# Nanobody designs against a Novispirillaceae DUF6898 protein

The target is a DUF6898 domain-containing protein from Novispirillaceae, possibly one domain of it.

Target sequence: MELVVGKACMVAPSSDEVLFEIRILGNSAQVSAIHVPTNTEVKVVCPAALPAALMQKAALRRLLWVLGRPKRP

Starting nanobody, numbered sequentially along the chain: QVQLVESGGGSVQAGGSLRLSCAASGYTSSNYVMAWFRQAPGKGDERVAVILLSFGVTNYADSVKGRFTISQDNAKNTVYLQMNSLKPEDTALYYCASTTLSSSTPDFQNWGQGTQVTVSS

This is the structural model for those sequences.
């Protein structure tokens, strides 16, 4: 169970690989996803009323695109 | 040892549909990212669609949004690419790739051989 309190909430779903931070700023939320093994961070902006699970999904969608860059050996 | 085998390619007229499959073997964990790439003659690789298997989170290239859908079979290590409203510019070698969220590099580490898709006008 994840609790979002007015400022920031660190959430580590599934494993140690991805951490989330949700910052509520008035009617908006800044959502960060940090991919720990590569030290890659992405940020998205969501409506503050969006359920936290959907906020995390939005950040994951952005992270997914950043991480999986094409490179063939 | 992860191995990826694509199938479902072929020839189709513009406006048609195809479904590609990527069968994965050798997976031992659930934190895989699977992607479909394509390479048209004389062009570099284009990432078309991506899915994070454990969460079902997806993303797409702008060129295919609304026409292509990536999905997974929860009972098998198989990922699909449903391709609708195909256009001649979708003609390419389509191949799948995988990596894990545990990887310290951003590159895909496993690649399939590919399946040809040809769309005629």
């Amino acid at each position: 169970m994840e609790l979002v309190v007015g400022k920031a909430c660190m959430v580590a779903p599934s494993s140690d690989e991805v951490l989330f931070e949700i910052r509520i700023l008035g009617n908006s939320a800044q959502v960060s996803a940090i991919h720990v093994p590569t030290n890659t961070e992405v940020k998205v902006v969501c409506p503050a009323a969006l359920p936290a699970a959907l906020m995390q999904k939005a950040a994951l969608r952005r992270l997914l695109w950043v991480l999986g860059r094409p490179k063939r050996p | 040892q992860v191995q990826l085998v694509e199938s479902g390619g072929g020839s189709v007229q513009a406006g048609g549909s195809l479904r590609l499959s990527c069968a994965a073997s050798g997976y031992t964990s659930s934190n895989y990212v699977m992607a479909w790439f394509r390479q048209a003659p004389g062009k570099g690789d284009e990432r078309v669609a991506v899915i994070l298997l454990s969460f079902g989170v997806t993303n797409y290239a702008d060129s295919v949004k609304g026409r292509f859908t990536i999905s997974q079979d929860n009972a098998k290590n198989t990922v699909y690419l449903q391709m609708n409203s195909l256009k001649p510019e979708d003609t390419a070698l389509y191949y799948c790739a995988s990596t894990t969220l545990s990887s310290s590099t951003p590159d895909f580490q496993n690649w399939g051989q590919g399946t040809q898709v040809t769309v005629s006008s």

All structures and changes in binding described here are computed predictions, with no measurement to confirm them.

## Design 1

The binder swaps Asn31 to Ser in CDR1, and Leu101 to Pro, Ser102 to Ile and Asp107 to Asn in CDR3. Predicted affinity falls against the starting design, and the complex cannot be modelled reliably. Originally, Leu101's backbone hydrogen-bonds to target His35, Ser102 hydrogen-bonds to target Glu17, and Asp107 forms a salt bridge with target Lys71. Proline lacks a backbone NH, isoleucine a hydroxyl and asparagine a charge, so any could contribute.

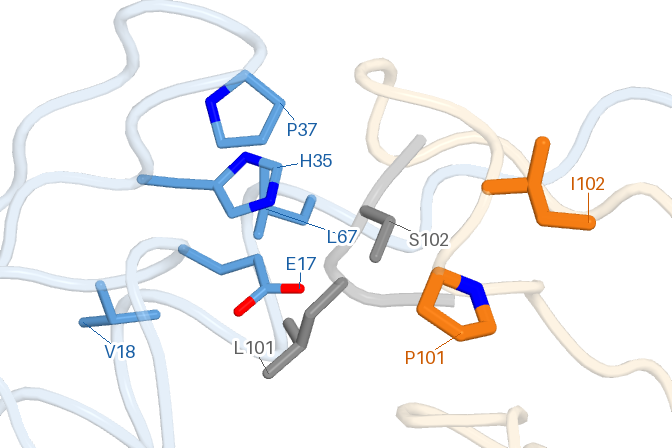
Leu101 to Pro and Ser102 to Ile, overlaid on the earlier pose near target Glu17 and His35, with old side chains gray, new ones orange and target residues blue. Throughout, dashed lines are the polar contacts of just the one model drawn; the text follows the consensus of the predictions, so the two can differ.

## Design 2

Val50 to Thr in CDR2 joins Ser103 to Pro, Asp107 to Asn and Phe108 to Leu in CDR3. Predicted binding is weaker, with no dependable pose. Val50 lies against target Trp65 and Phe108 against target Gly68. A polar threonine and a smaller leucine may cover these surfaces poorly, though neither swap is isolated.

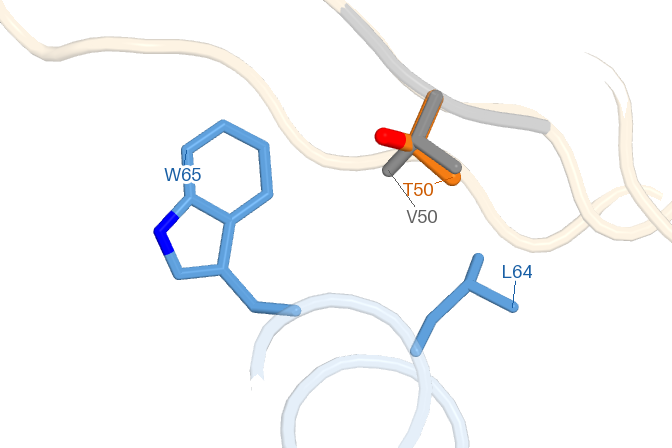
Val50 to Thr, overlaid on the earlier pose beside target Leu64 and Trp65.

## Design 3

The only swap is Asp107 to Tyr in CDR3. Predicted affinity is essentially unchanged, so the starting design stays. The ring gives up the salt bridge to target Lys71 and rests against both Lys71 and Arg69, while binder Leu52 loses touch with target Leu60. Packing along these long basic side chains apparently compensates for the lost charge.

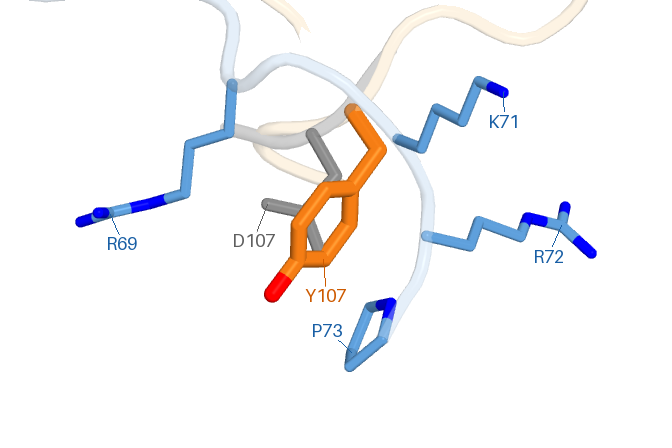
Asp107 to Tyr with target Arg69 and Lys71.

## Design 4

Leu52 to Arg and Asn59 to Tyr in CDR2 come with Ser104 to Asn and Asp107 to Asn in CDR3. Predicted affinity falls, and the binder's placement is uncertain. Leu52 normally covers target Leu60 and Leu64, an unpromising place for a charge. Asn59 hydrogen-bonds to the backbone of target Arg61 beside Trp65, where a ring may not fit.

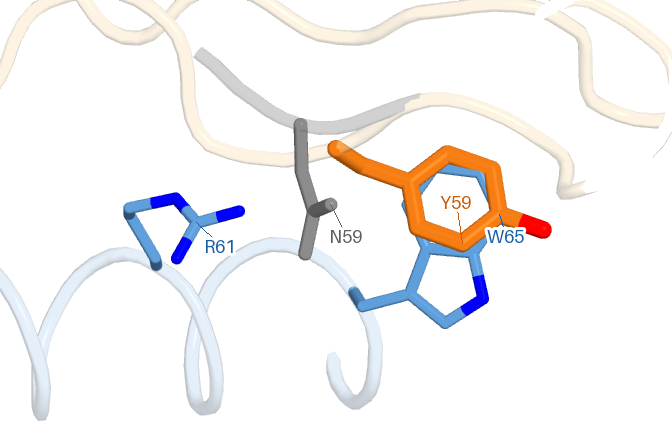
Asn59 to Tyr, overlaid on the earlier pose near target Arg61 and Trp65.

## Design 5

CDR1 takes one swap, Val33 to Ile. Predicted binding is much stronger, making this the best design so far. Valine reaches only target Leu64, whereas isoleucine also reaches Leu67, suggesting that its extra carbon fills spare hydrophobic space. CDR3 gains contacts too: Ser104 meets target Pro37, Pro106 meets target Arg69, and Asp107 forms a salt bridge with that arginine.

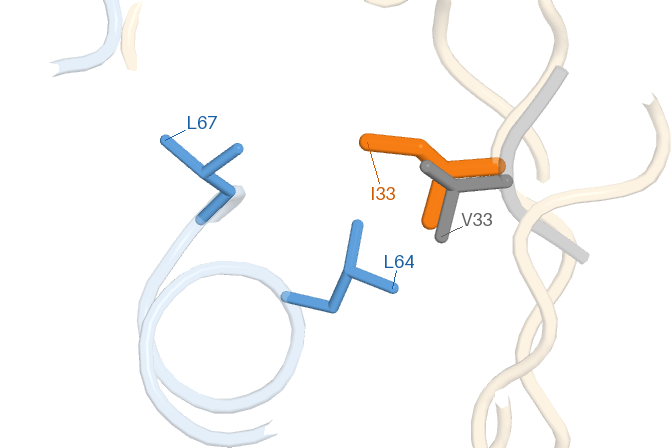
Val33 to Ile with target Leu64 and Leu67.

## Design 6

On the Ile33 background, the swaps are Phe55 to Ile in CDR2, and Thr105 to Ser and Asp107 to Tyr in CDR3. Predicted affinity rises, and all three carry forward. Ile55 keeps the contact with target Pro13, residue 105 still only grazes target Thr38, and Tyr107 replaces the Arg69 salt bridge with packing. Other contacts disappear, including binder Gln39's hydrogen bond to target Arg72, so the contacts do not explain the gain.

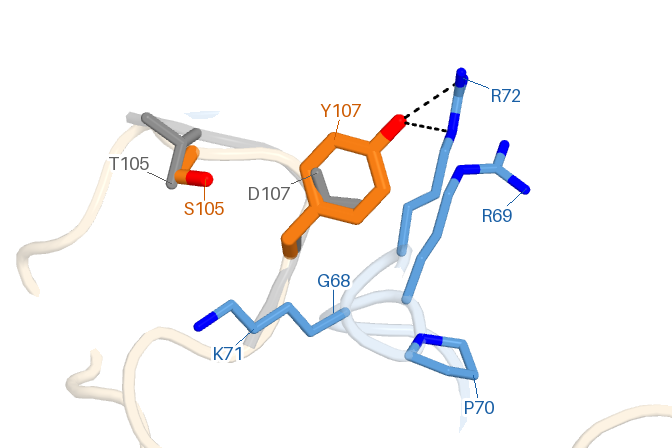
Asp107 to Tyr and Thr105 to Ser near target Gly68 through Arg72.

## Design 7

CDR2 swaps Val50 to Tyr, Ile55 to Leu and Thr58 to Trp, and CDR3 swaps Phe108 to Tyr. Predicted binding is far weaker than for design 6. The binder shifts, and none of the new residues holds a stable contact. Binder Ile33 and Val57 also leave target Leu64. Val50 previously sits against target Leu64 and Trp65, so crowding by tyrosine is one plausible cause.

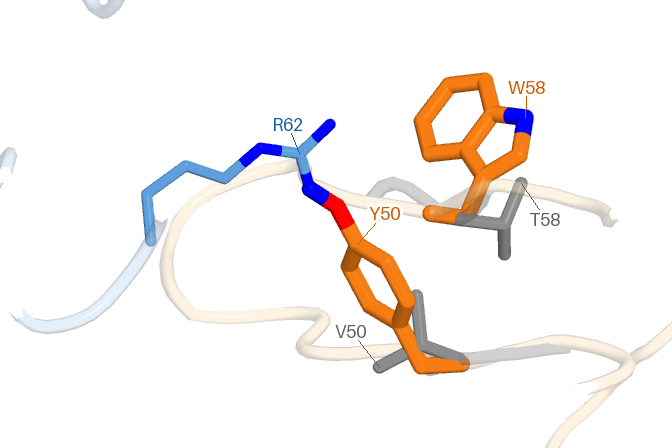
Val50 to Tyr and Thr58 to Trp near target Arg62, with the old binder overlaid on the new pose.

## Design 8

Ser102 to Gly, Ser104 to Leu and Phe108 to Trp all lie in CDR3. Predicted affinity drops. Gly102 remains marginal, and Leu104 keeps the contact with target Pro37. Trp108 preserves the backbone bond with target Arg69 and adds hydrogen bonds to the Leu67 and Gly68 backbone. These richer contacts leave the decline unexplained.

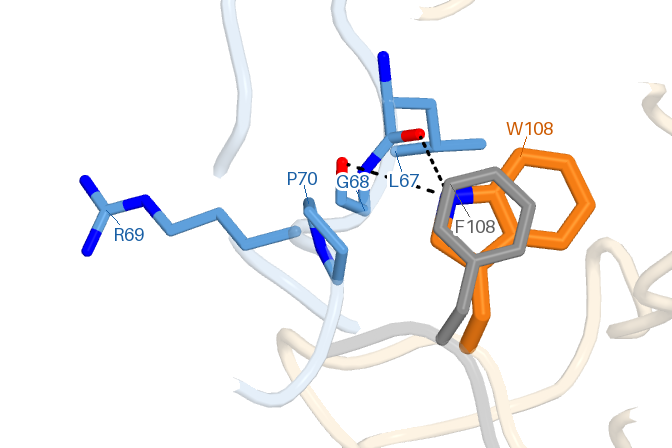
Phe108 to Trp beside target Leu67, Gly68 and Arg69.

## Design 9

Asn59 to Asp in CDR2 accompanies Ser102 to Gly and Ser103 to Lys in CDR3. Predicted binding weakens sharply. Asp59 lies against target Arg61 and Trp65 but loses the hydrogen bond to the Arg61 backbone, as expected when a carboxylate replaces an amide donor. The CDR3 residues stay peripheral, making position 59 the likeliest, though unproven, cause.

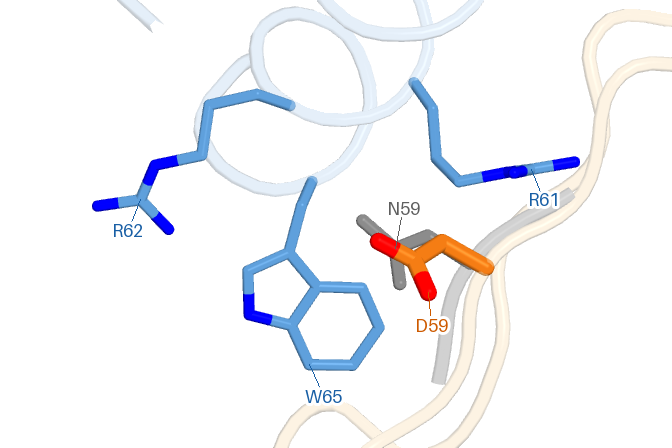
Asn59 to Asp with target Arg61 and Trp65.

## Design 10

CDR3 swaps Tyr107 to Pro, with nothing else changed. Predicted affinity falls steeply. Proline touches target Leu67 and Lys71 instead of Arg69. Binder Pro106 loses its backbone hydrogen bond with Arg69, and framework Arg47 loses its bond to the target Leu67 backbone. Consecutive prolines probably force CDR3 into a less suitable shape.

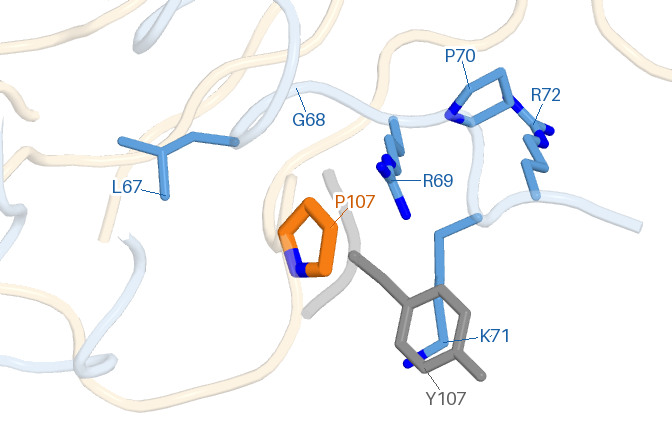
Tyr107 to Pro near target Leu67, Arg69 and Lys71.

## Design 11

The swaps are Leu52 to Ile and Asn59 to Phe in CDR2, plus Pro106 to Ala in CDR3. Predicted binding is much weaker, and no trustworthy pose emerges. Phenylalanine cannot make Asn59's hydrogen bond to target Arg61. Isoleucine may also fit differently against target Leu64, and alanine may loosen the backbone that pairs with target Arg69.

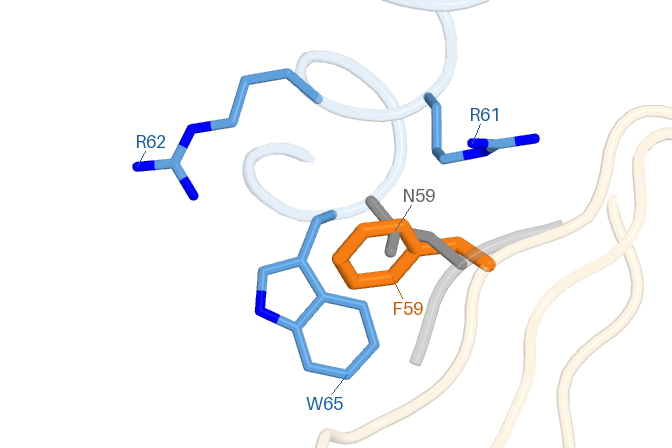
Asn59 to Phe near target Arg61 and Trp65.

## Design 12

Ser30 to Asn and Met34 to Ala in CDR1 join Thr100 to Gly and Leu101 to Phe in CDR3. Predicted affinity rises over design 6, and this becomes the best design so far. Of these positions, only 101 consistently touches the target. Leucine lies against target Pro13 and Glu17, whereas phenylalanine nestles among Glu17, Val18, His35, Leu64 and Leu67, keeping the backbone bond to His35. Binder Asn31 also gains a hydrogen bond to target Glu17. The ring plausibly fills a pocket, although the other swaps may help by reshaping the loops.

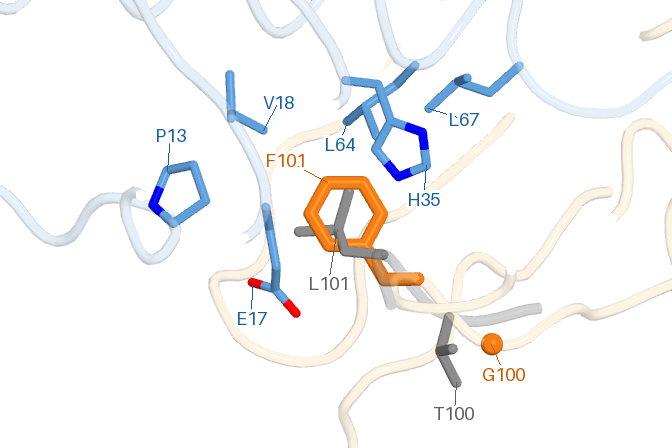
Leu101 to Phe and Thr100 to Gly near target Glu17, Val18, His35, Leu64 and Leu67.

## Design 13

Every CDR changes: Asn31 to Pro, Val57 to Phe, Thr58 to Val and Tyr107 to Gly. Against design 12, predicted binding is far weaker, with the pose unresolved. Proline removes the amide that bonds to target Glu17, and glycine removes the ring lying on target Arg69 and Lys71. Phenylalanine may also crowd Val57's site against target Leu60, Arg61 and Leu64.

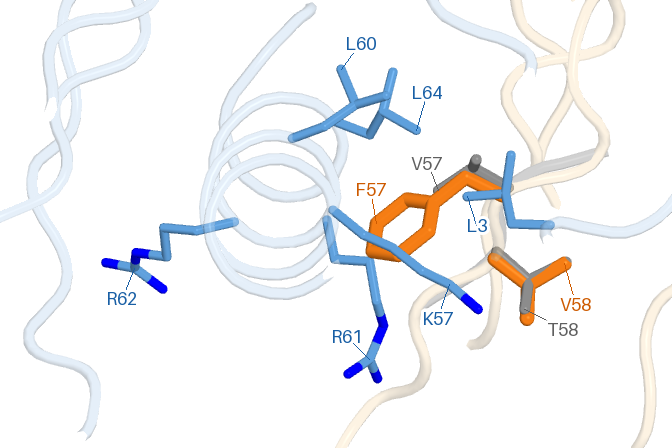
Val57 to Phe and Thr58 to Val, overlaid on the earlier pose near target Leu60, Arg61 and Leu64.

## Design 14

Ser54 to Asn and Asn59 to Asp in CDR2 come with Phe101 to Tyr and Tyr107 to Trp in CDR3. Predicted affinity falls substantially, and the modelled complex is unreliable. Aspartate again removes the donor for the target Arg61 backbone, while Tyr101 would bring a hydroxyl toward target Val18, Leu64 and Leu67. Either could matter, as could the bulkier Trp107.

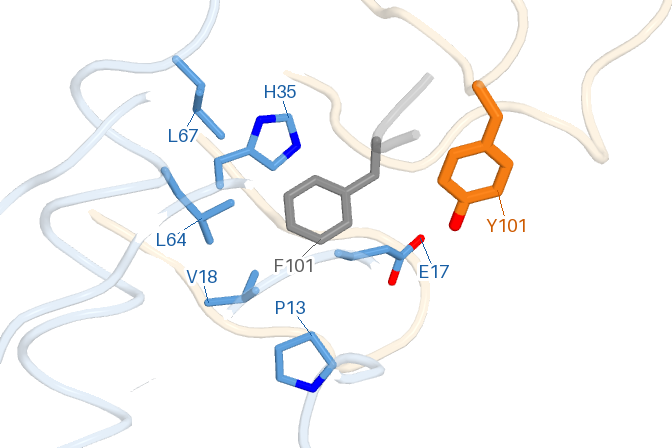
Phe101 to Tyr, overlaid on the earlier pose near target Val18, His35, Leu64 and Leu67.

## Design 15

The lone swap is Phe101 to Thr in CDR3. Predicted binding is much weaker, and the binder finds no convincing placement. Small, polar threonine probably leaves the space between target Val18, His35, Leu64 and Leu67 unfilled. This isolates position 101 as important to design 12.

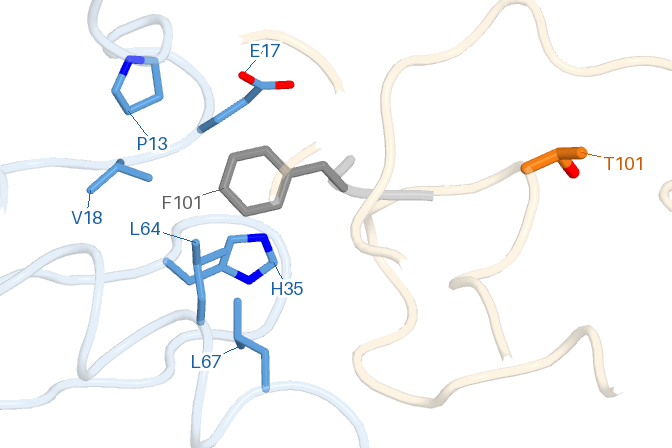
Phe101 to Thr, overlaid on the earlier pose near target Val18, His35, Leu64 and Leu67.

## Design 16

Ile55 to Val in CDR2 accompanies Thr99 to Gln and Ser105 to Asp in CDR3. Predicted affinity holds about level, and the swaps are not kept. Val55 retains the contact with target Val11 and adds Ala12 and Pro13, while binder Ile33 loses target Leu67. Gln99 makes no lasting contact and Asp105 only brushes target Thr38, suggesting tolerant positions.

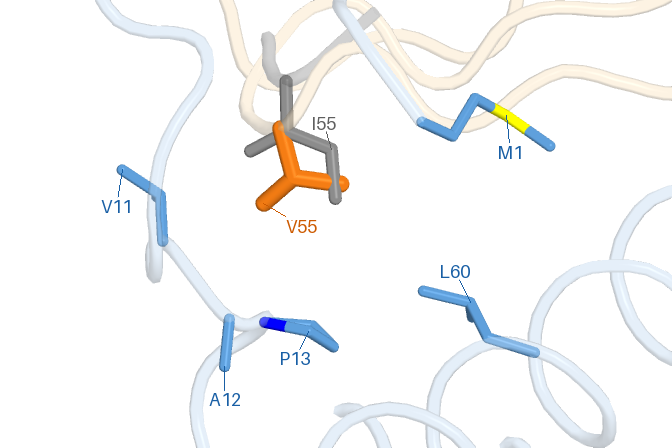
Ile55 to Val with target Val11, Ala12 and Pro13.

## What this target wants

Design 12 is the best overall, with much stronger predicted binding than the start. It carries Asn30, Ile33, Ala34, Ile55, Gly100, Phe101, Ser105 and Tyr107.

Final sequence: QVQLVESGGGSVQAGGSLRLSCAASGYTSNNYIAAWFRQAPGKGDERVAVILLSIGVTNYADSVKGRFTISQDNAKNTVYLQMNSLKPEDTALYYCASTGFSSSSPYFQNWGQGTQVTVSS

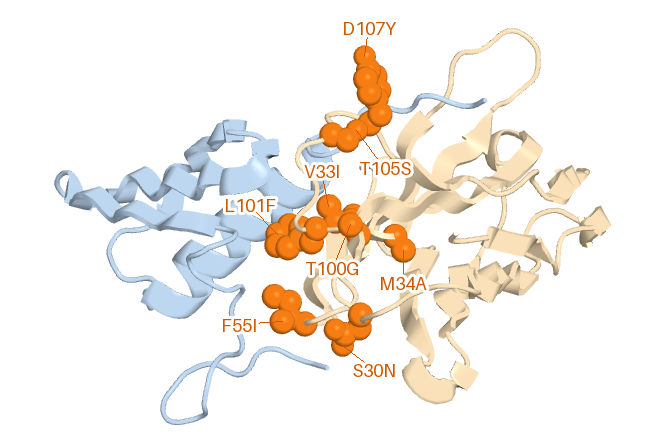
The final complex, with the target pale blue, the binder pale orange and side chains that differ from the start as orange spheres.

The predictions favor close hydrophobic packing around target Leu64, Trp65 and Leu67. Binder Ile33 and Phe101 have the clearest support, each from a single swap. Aliphatic Val50, Leu52 and Val57 complete the patch. Designs with polar or aromatic replacements there fare worse, though always alongside other swaps.

Around that patch, the models favor Asn59 as a donor to the target Arg61 backbone, and Asn31 and Ser102 as partners for target Glu17. Along the target's tail, binder Pro106 and Phe108 pair with the Arg69 backbone, and position 107 accepts aspartate or tyrosine. Framework Phe37, Gln39, Asp45, Arg47, Tyr95 and Trp111 contact target Trp65 and the tail, but their importance is untested.

The predictions argue against proline at 107, a small polar residue at 101 and, less conclusively, any replacement of Asn59. Positions 55, 99 and 105 appear to offer the most freedom.